Reshaping a minibinder against the Uup C-terminal domain

The starting design was an 83-residue minibinder whose two helices lay against an ABC transporter Uup C-terminal domain-containing protein from a Chloroflexota bacterium. All structures and changes in binding described here were computed, and none was measured.

Target sequence: MGEDDGDKLLPGEASSAHSGDADDARRWFETYDELCRLKQQILTDLESQKVRVPPEGDAEVKDDEAMLRDEYERLLERRNFWHAEFESRQGR

Starting binder: SEEEEREEKFRELLLAFARRVRSLLAKLKSLPDKDAALAIIEEAMEYLKILIKYYPEGEVKEEGEDFLRWLEREAEKLKEESQ

The predicted pose of the binder on its target:
Amino acid sequence: MGEDDGDKLLPGEASSAHSGDADDARRWFETYDELCRLKQQILTDLESQKVRVPPEGDAEVKDDEAMLRDEYERLLERRNFWHAEFESRQGR
Amino acid sequence: SEEEEREEKFRELLLAFARRVRSLLAKLKSLPDKDAALAIIEEAMEYLKILIKYYPEGEVKEEGEDFLRWLEREAEKLKEESQ
Repeated sequence: MGEDDGDKLLPGEASSAHSGDADDARRWFETYDELCRLKQQILTDLESQKVRVPPEGDAEVKDDEAMLRDEYERLLERRNFWHAEFESRQGR
Repeated sequence: SEEEEREEKFRELLLAFARRVRSLLAKLKSLPDKDAALAIIEEAMEYLKILIKYYPEGEVKEEGEDFLRWLEREAEKLKEESQ
């Protein structure tokens, strides 16, 4: 029961980590970069909408925000990992 | 009116989100693992569900729900292509 099981890797990501293929790393970086941008957009929109949520919904909005921020941080870590892999795999 | 301006802003945000998702879908065709593409689409659907949850009732919320149904169909297409 290691942290390896706790990582939320996408299918095929672990195999690509061992492939050494720079194009694989580039595709994963670009994919995670888009996911980060989507999540950031959602967080920004949700923050702007909080004013309209009635007080009874405050807890739910905050729970959604917290979950999204935790996921965003994880996505950033994966994006940064694949960016570094891409640079490493370019044979330099 | 202020209501109309706010609804227009939400529509612009939804359209920008949809454009980004469509761009993402095009990039997913180059991924070697179709199960990864499915997982990414499902993640985008979850984002969209959270966004729509807080939209006021009206045309923009319906447009968001229509886009969600479109994404569900794209996910089904990928499942069929993985065979």

On the binder's first helix, F17 and V21 rested against the target's L38, and R20 formed a salt bridge with the target's E34. On the second, I40 touched the target's L10, T31 and L35, while Y54 lay against its L46, V53 and V61. Each step mutated the reference, meaning the best binder so far, and was compared with it.

The first step, F10Y/L13Y/L24A, came out behind in the prediction. L13 had touched the target's Q41 and D45, and L24 its E34, while F10 had no consistent partner. The variant could not be placed with confidence, so contacts could not explain the setback.

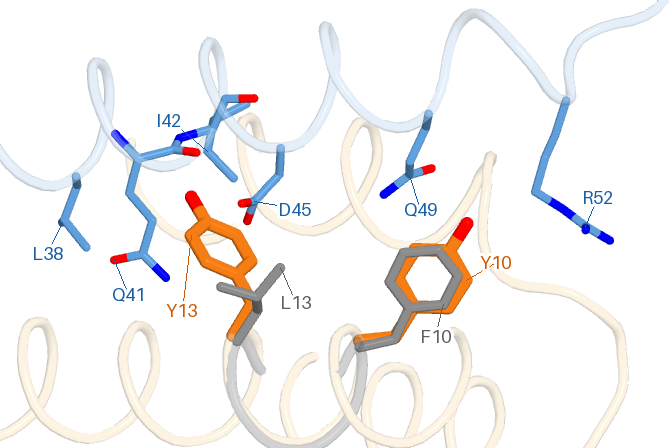
L13Y and F10Y, overlaid on the earlier pose near the target's Q41, D45 and Q49, with old side chains gray, new ones orange and target residues blue. In every panel, a dashed line is a polar contact in that particular model; the description keeps to bonds found in a majority of the models.

R6F/L31Q was predicted to bind worse, though with some doubt. Replacing R6 removed a positive charge beside the target's R52, but the phenylalanine found no steady partner. Q31, like the leucine, only grazed the target, and the binder's V21 lost contact with the target's L38.

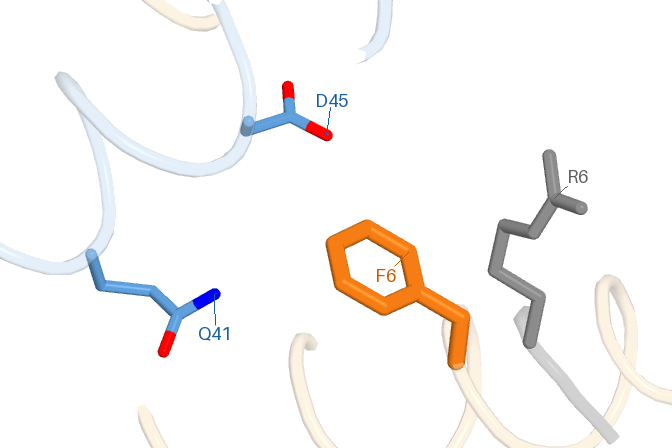
R6F near the target's Q41 and D45, with the old binder overlaid on the new pose.

F17W/E43A/Y54M fell far behind in the prediction. It altered F17, which had lain against the target's L38, Q41 and I42, and removed Y54's hydrogen bond to the target's D64. Either might have outweighed removing E43's charge near the target's E71, but no reliable pose emerged to settle the matter.

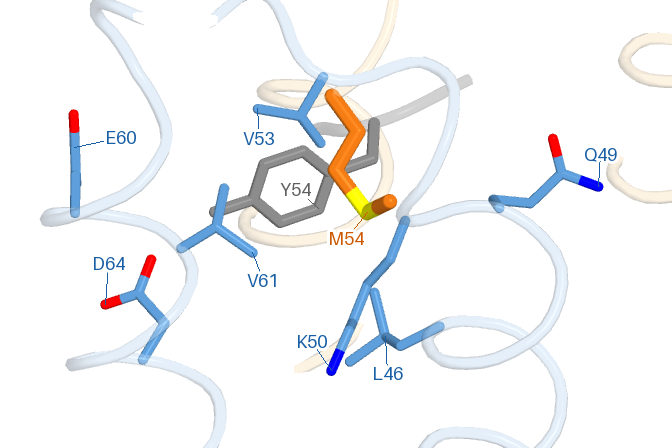
Y54M among the target's L46, V53, V61 and D64.

R6F/E43M was predicted to bind better and became the reference. This time F6 lay against the target's R52, and M43 touched its L35. Both mutations removed a like-charge pairing, which plausibly helped. Since R6F had brought no gain alongside L31Q, the methionine was the likelier contributor, although it was not tested alone.

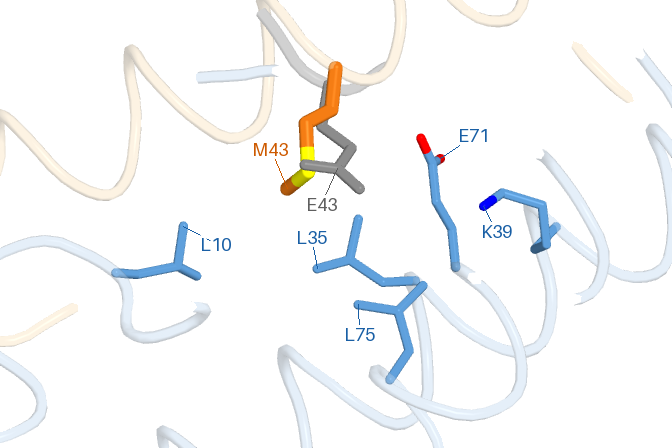
E43M beside the target's L35 and E71.

L24A/D35A/P56A made binding less likely, by the model. Alanine at 24 no longer reached the target's E34, A35 still touched its P11, and position 56 remained without a steady partner. The binder shifted, and its R20 lost contact with the target's R37. Both variants containing L24A had now fallen behind, suggesting that this position needed bulk.

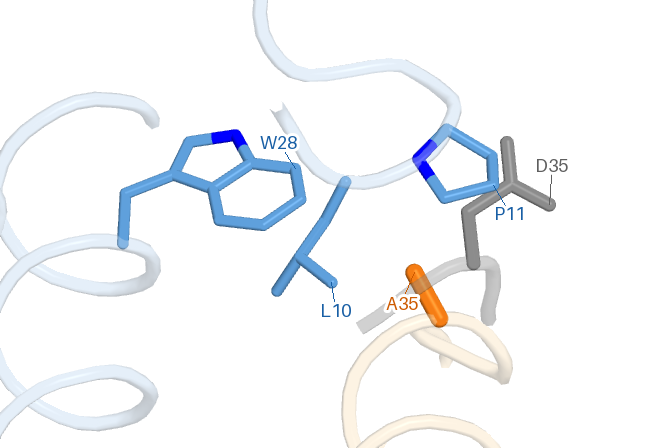
D35A near the target's L10, P11 and W28, with the old binder overlaid on the new pose.

R20H/Y54F was predicted to bind far worse. H20 made hydrogen bonds to the target's E34 and Q41 but lacked arginine's salt bridge. F54 still lay against the target's L46, V53 and V61, yet without a hydroxyl it lost the hydrogen bonds to D64 and the V61 backbone. Either loss could have been costly.

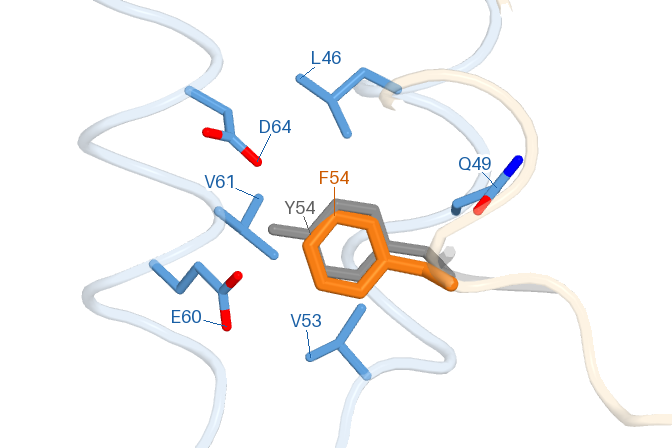
Y54F beside the target's L46, V61 and D64.

A39M, on its own, came out far behind in the prediction. Alanine had just brushed the target's loop at L10 and P11, whereas methionine pressed against L10. Meanwhile the binder's R20 lost its hydrogen bond to the target's Q41. The longer side chain may have disturbed the fit farther along the interface.

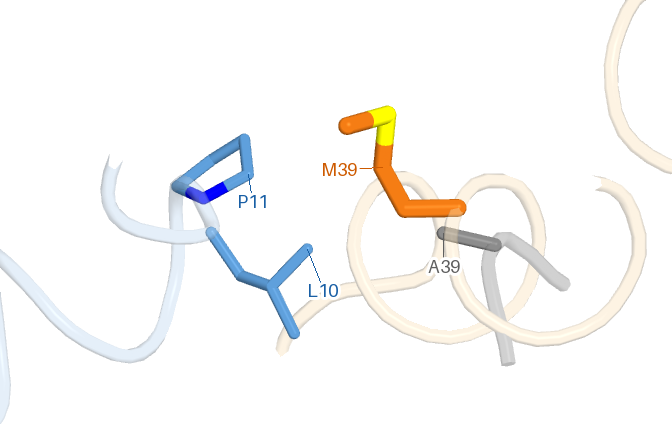
A39M against the target's L10 and P11.

With L24F/A44V, the model found binding more likely, and the pair was carried forward. Leucine at 24 had touched only the target's E34, but phenylalanine spread across T31, E34, L35 and L38. V44, like alanine, hardly reached the target's L38. The broad ring covering nonpolar surface was thus the more plausible source of the gain.

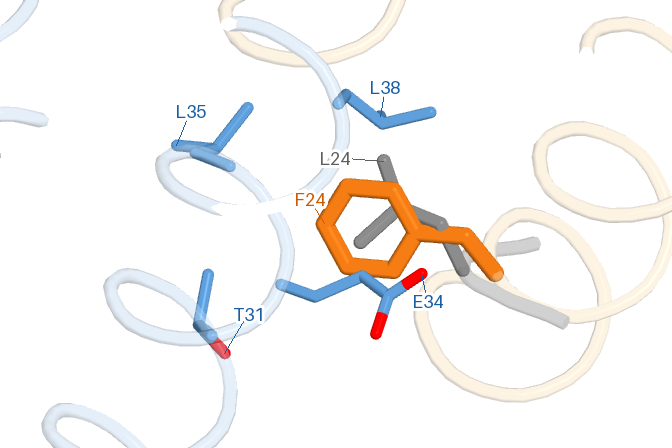
L24F against the target's T31, E34, L35 and L38.

The single mutation Y47D came out ahead in the prediction and joined the reference. Tyrosine had hydrogen-bonded to the target's K39 and touched its I42. Aspartate kept contact with both and formed a salt bridge with K39. That charge pairing apparently outweighed the smaller side chain and the nearby negative charge of the target's E71.

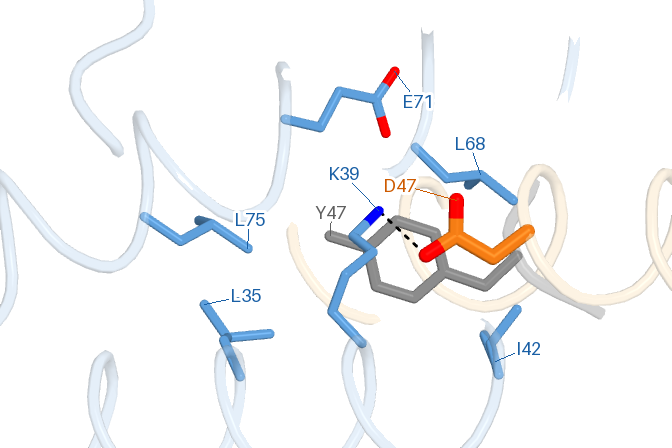
Y47D near the target's K39, I42 and E71.

F10W/K53M/Y54E was predicted to bind worse. W10 kept the target's Q49 but lost S48, and M53 gave up lysine's salt bridges to the target's E60 and D64. E54 shed most of tyrosine's contacts and placed a negative charge near that same D64. This acidic patch probably suited the original lysine and tyrosine better.

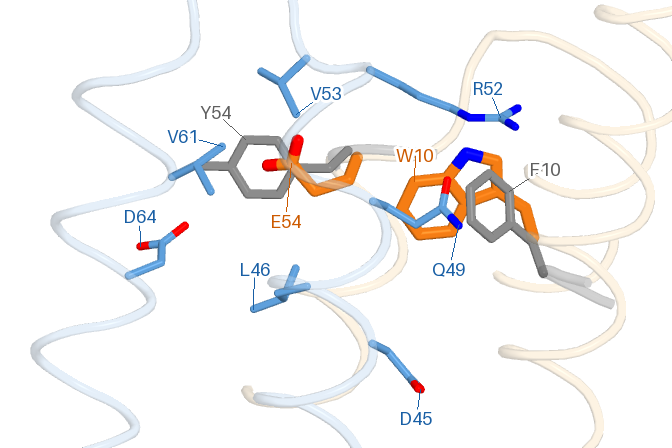
Y54E and F10W, with the target's Q49, V61 and D64 among the residues drawn.

K27W left predicted binding about the same, and the reference stood. Lysine had no steady partner, while tryptophan lay against the target's R27, E30 and T31. Covering this polar surface seemed to offer little.

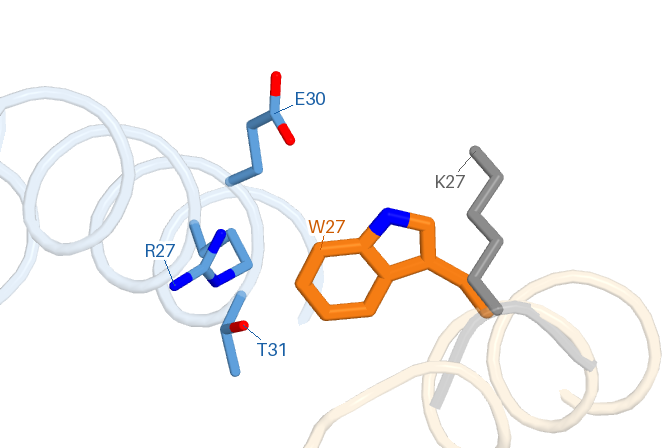
K27W beside the target's R27, E30 and T31.

L13V/I40F came out level in the prediction and was not kept. V13 still touched the target's D45, and F40 added the target's W28, T31 and Y32 to isoleucine's contacts with L10 and L35. Losses elsewhere, including the binder's F10 against the target's S48, may have offset this.

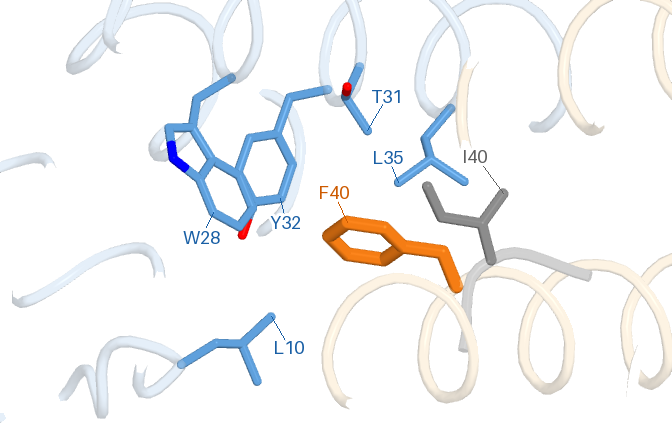
I40F among the target's L10, W28, T31, Y32 and L35.

By the model, F17L/L51N was about as likely to bind as the reference, which stayed. L17 kept the target's I42 and traded L38 for Q41. N51 exchanged leucine's contact with the target's D45 and L46 for hydrogen bonding to Q49, so a polar side chain appeared workable there.

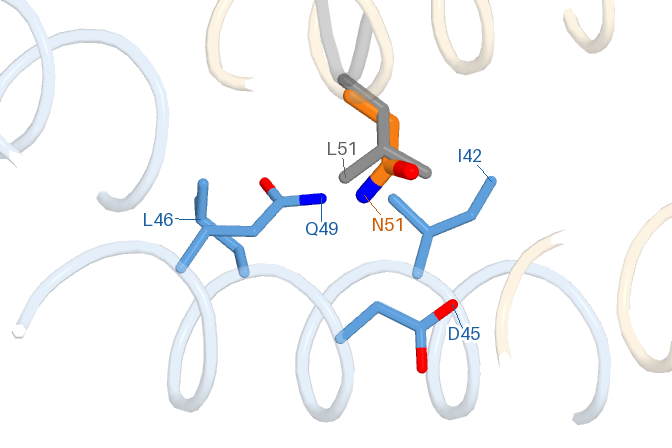
L51N near the target's D45, L46 and Q49.

F6E/F17M/M43F also made no clear difference to predicted binding and was set aside. E6 formed a salt bridge with the target's R52, and F43 reached the target's M1, L35, K39, E71 and L75, where methionine had made only glancing contact. M17 lost the target's L38, possibly cancelling these additions.

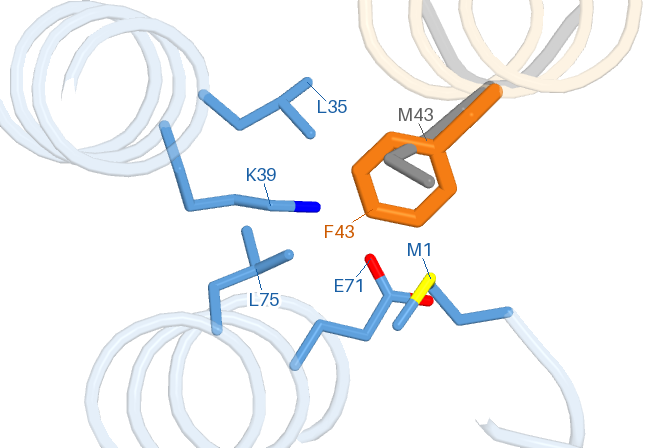
M43F beside the target's L35, K39, E71 and L75.

I40R/I50L/L51F was predicted to bind far worse. R40 brought a charge beside the target's L10 and W28 and lost L35. L50 lost the target's D64, and F51 traded the target's L46 for I42. The binder's F24 also came away from the target's L38, suggesting a disturbed nonpolar fit, though no single mutation could be blamed.

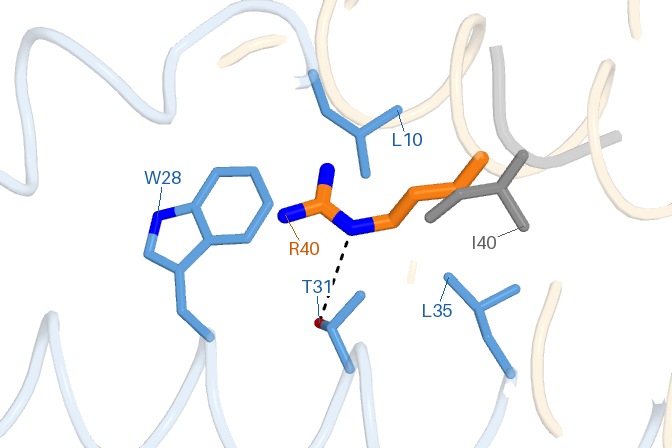
I40R near the target's L10, W28, T31 and L35.

R20Y/D47Q came out behind in the prediction. Y20 hydrogen-bonded to the target's E34, and Q47 still touched its K39 and I42, but both neutral replacements gave up salt bridges. The loss at 47 was consistent with the earlier benefit of aspartate there.

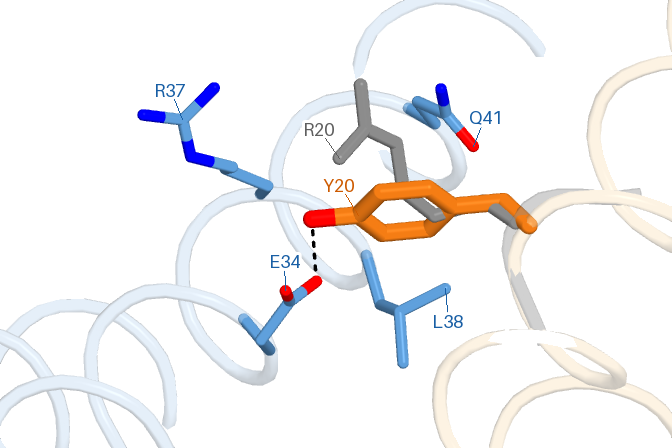
R20Y beside the target's E34, R37 and L38.

F6Q/K9Y/R20E was predicted to bind better and became the reference. Q6 only brushed the target's R52, while Y9 hydrogen-bonded to the target's S48, which lysine had scarcely reached. E20 reversed the charge pairing, forming a salt bridge with the target's R37 while sitting near its like-charged E34. The new hydrogen bond or the new pairing could have supplied the gain.

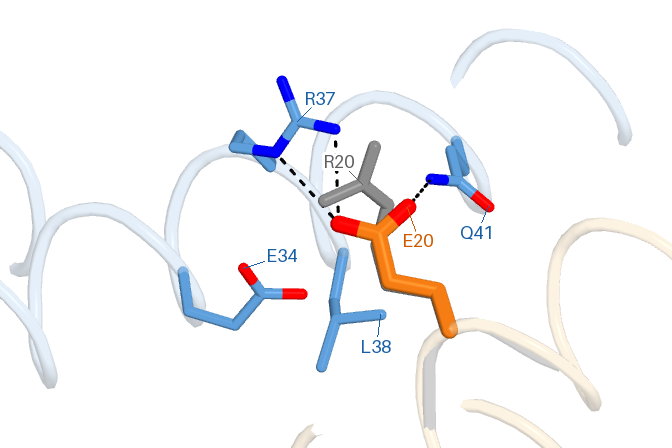
R20E near the target's E34, R37, L38 and Q41.

This was the best design overall, carrying R6Q/K9Y/R20E/L24F/E43M/A44V/Y47D relative to the start. It was predicted to bind far better than the starting design, with a confidently modelled interface.

Final binder: SEEEEQEEYFRELLLAFAREVRSFLAKLKSLPDKDAALAIIEMVMEDLKILIKYYPEGEVKEEGEDFLRWLEREAEKLKEESQ

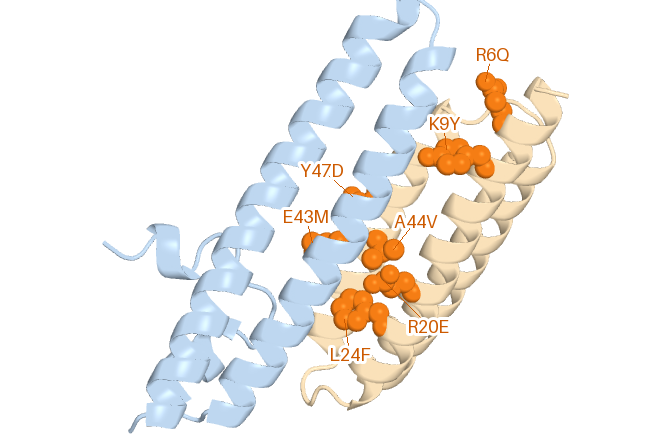
The final complex, with the target pale blue, the binder pale orange and side chains that differ from the start as orange spheres.

The predictions favored nonpolar binder side chains over the target's L35, L38 and I42, supplied by F17, V21, F24 and I40. Around these, they favored aspartate at 47 for the target's K39 and a charged residue at 20, where either sign found a partner. They also favored keeping K53 and Y54 against the target's acidic E60 and D64, and the best design added Y9 to hydrogen-bond with the target's S48. Apart from D47, these preferences rested on contacts and combined mutations.

The clearest thing to avoid, by the model, was replacing the small A39 with a long side chain beside the target's loop. Variants that shrank position 24, put arginine at 40 or replaced Y54 also fell behind, always with other mutations present. Larger aromatics at 27, 40 and 43 touched more of the target without improving predicted binding.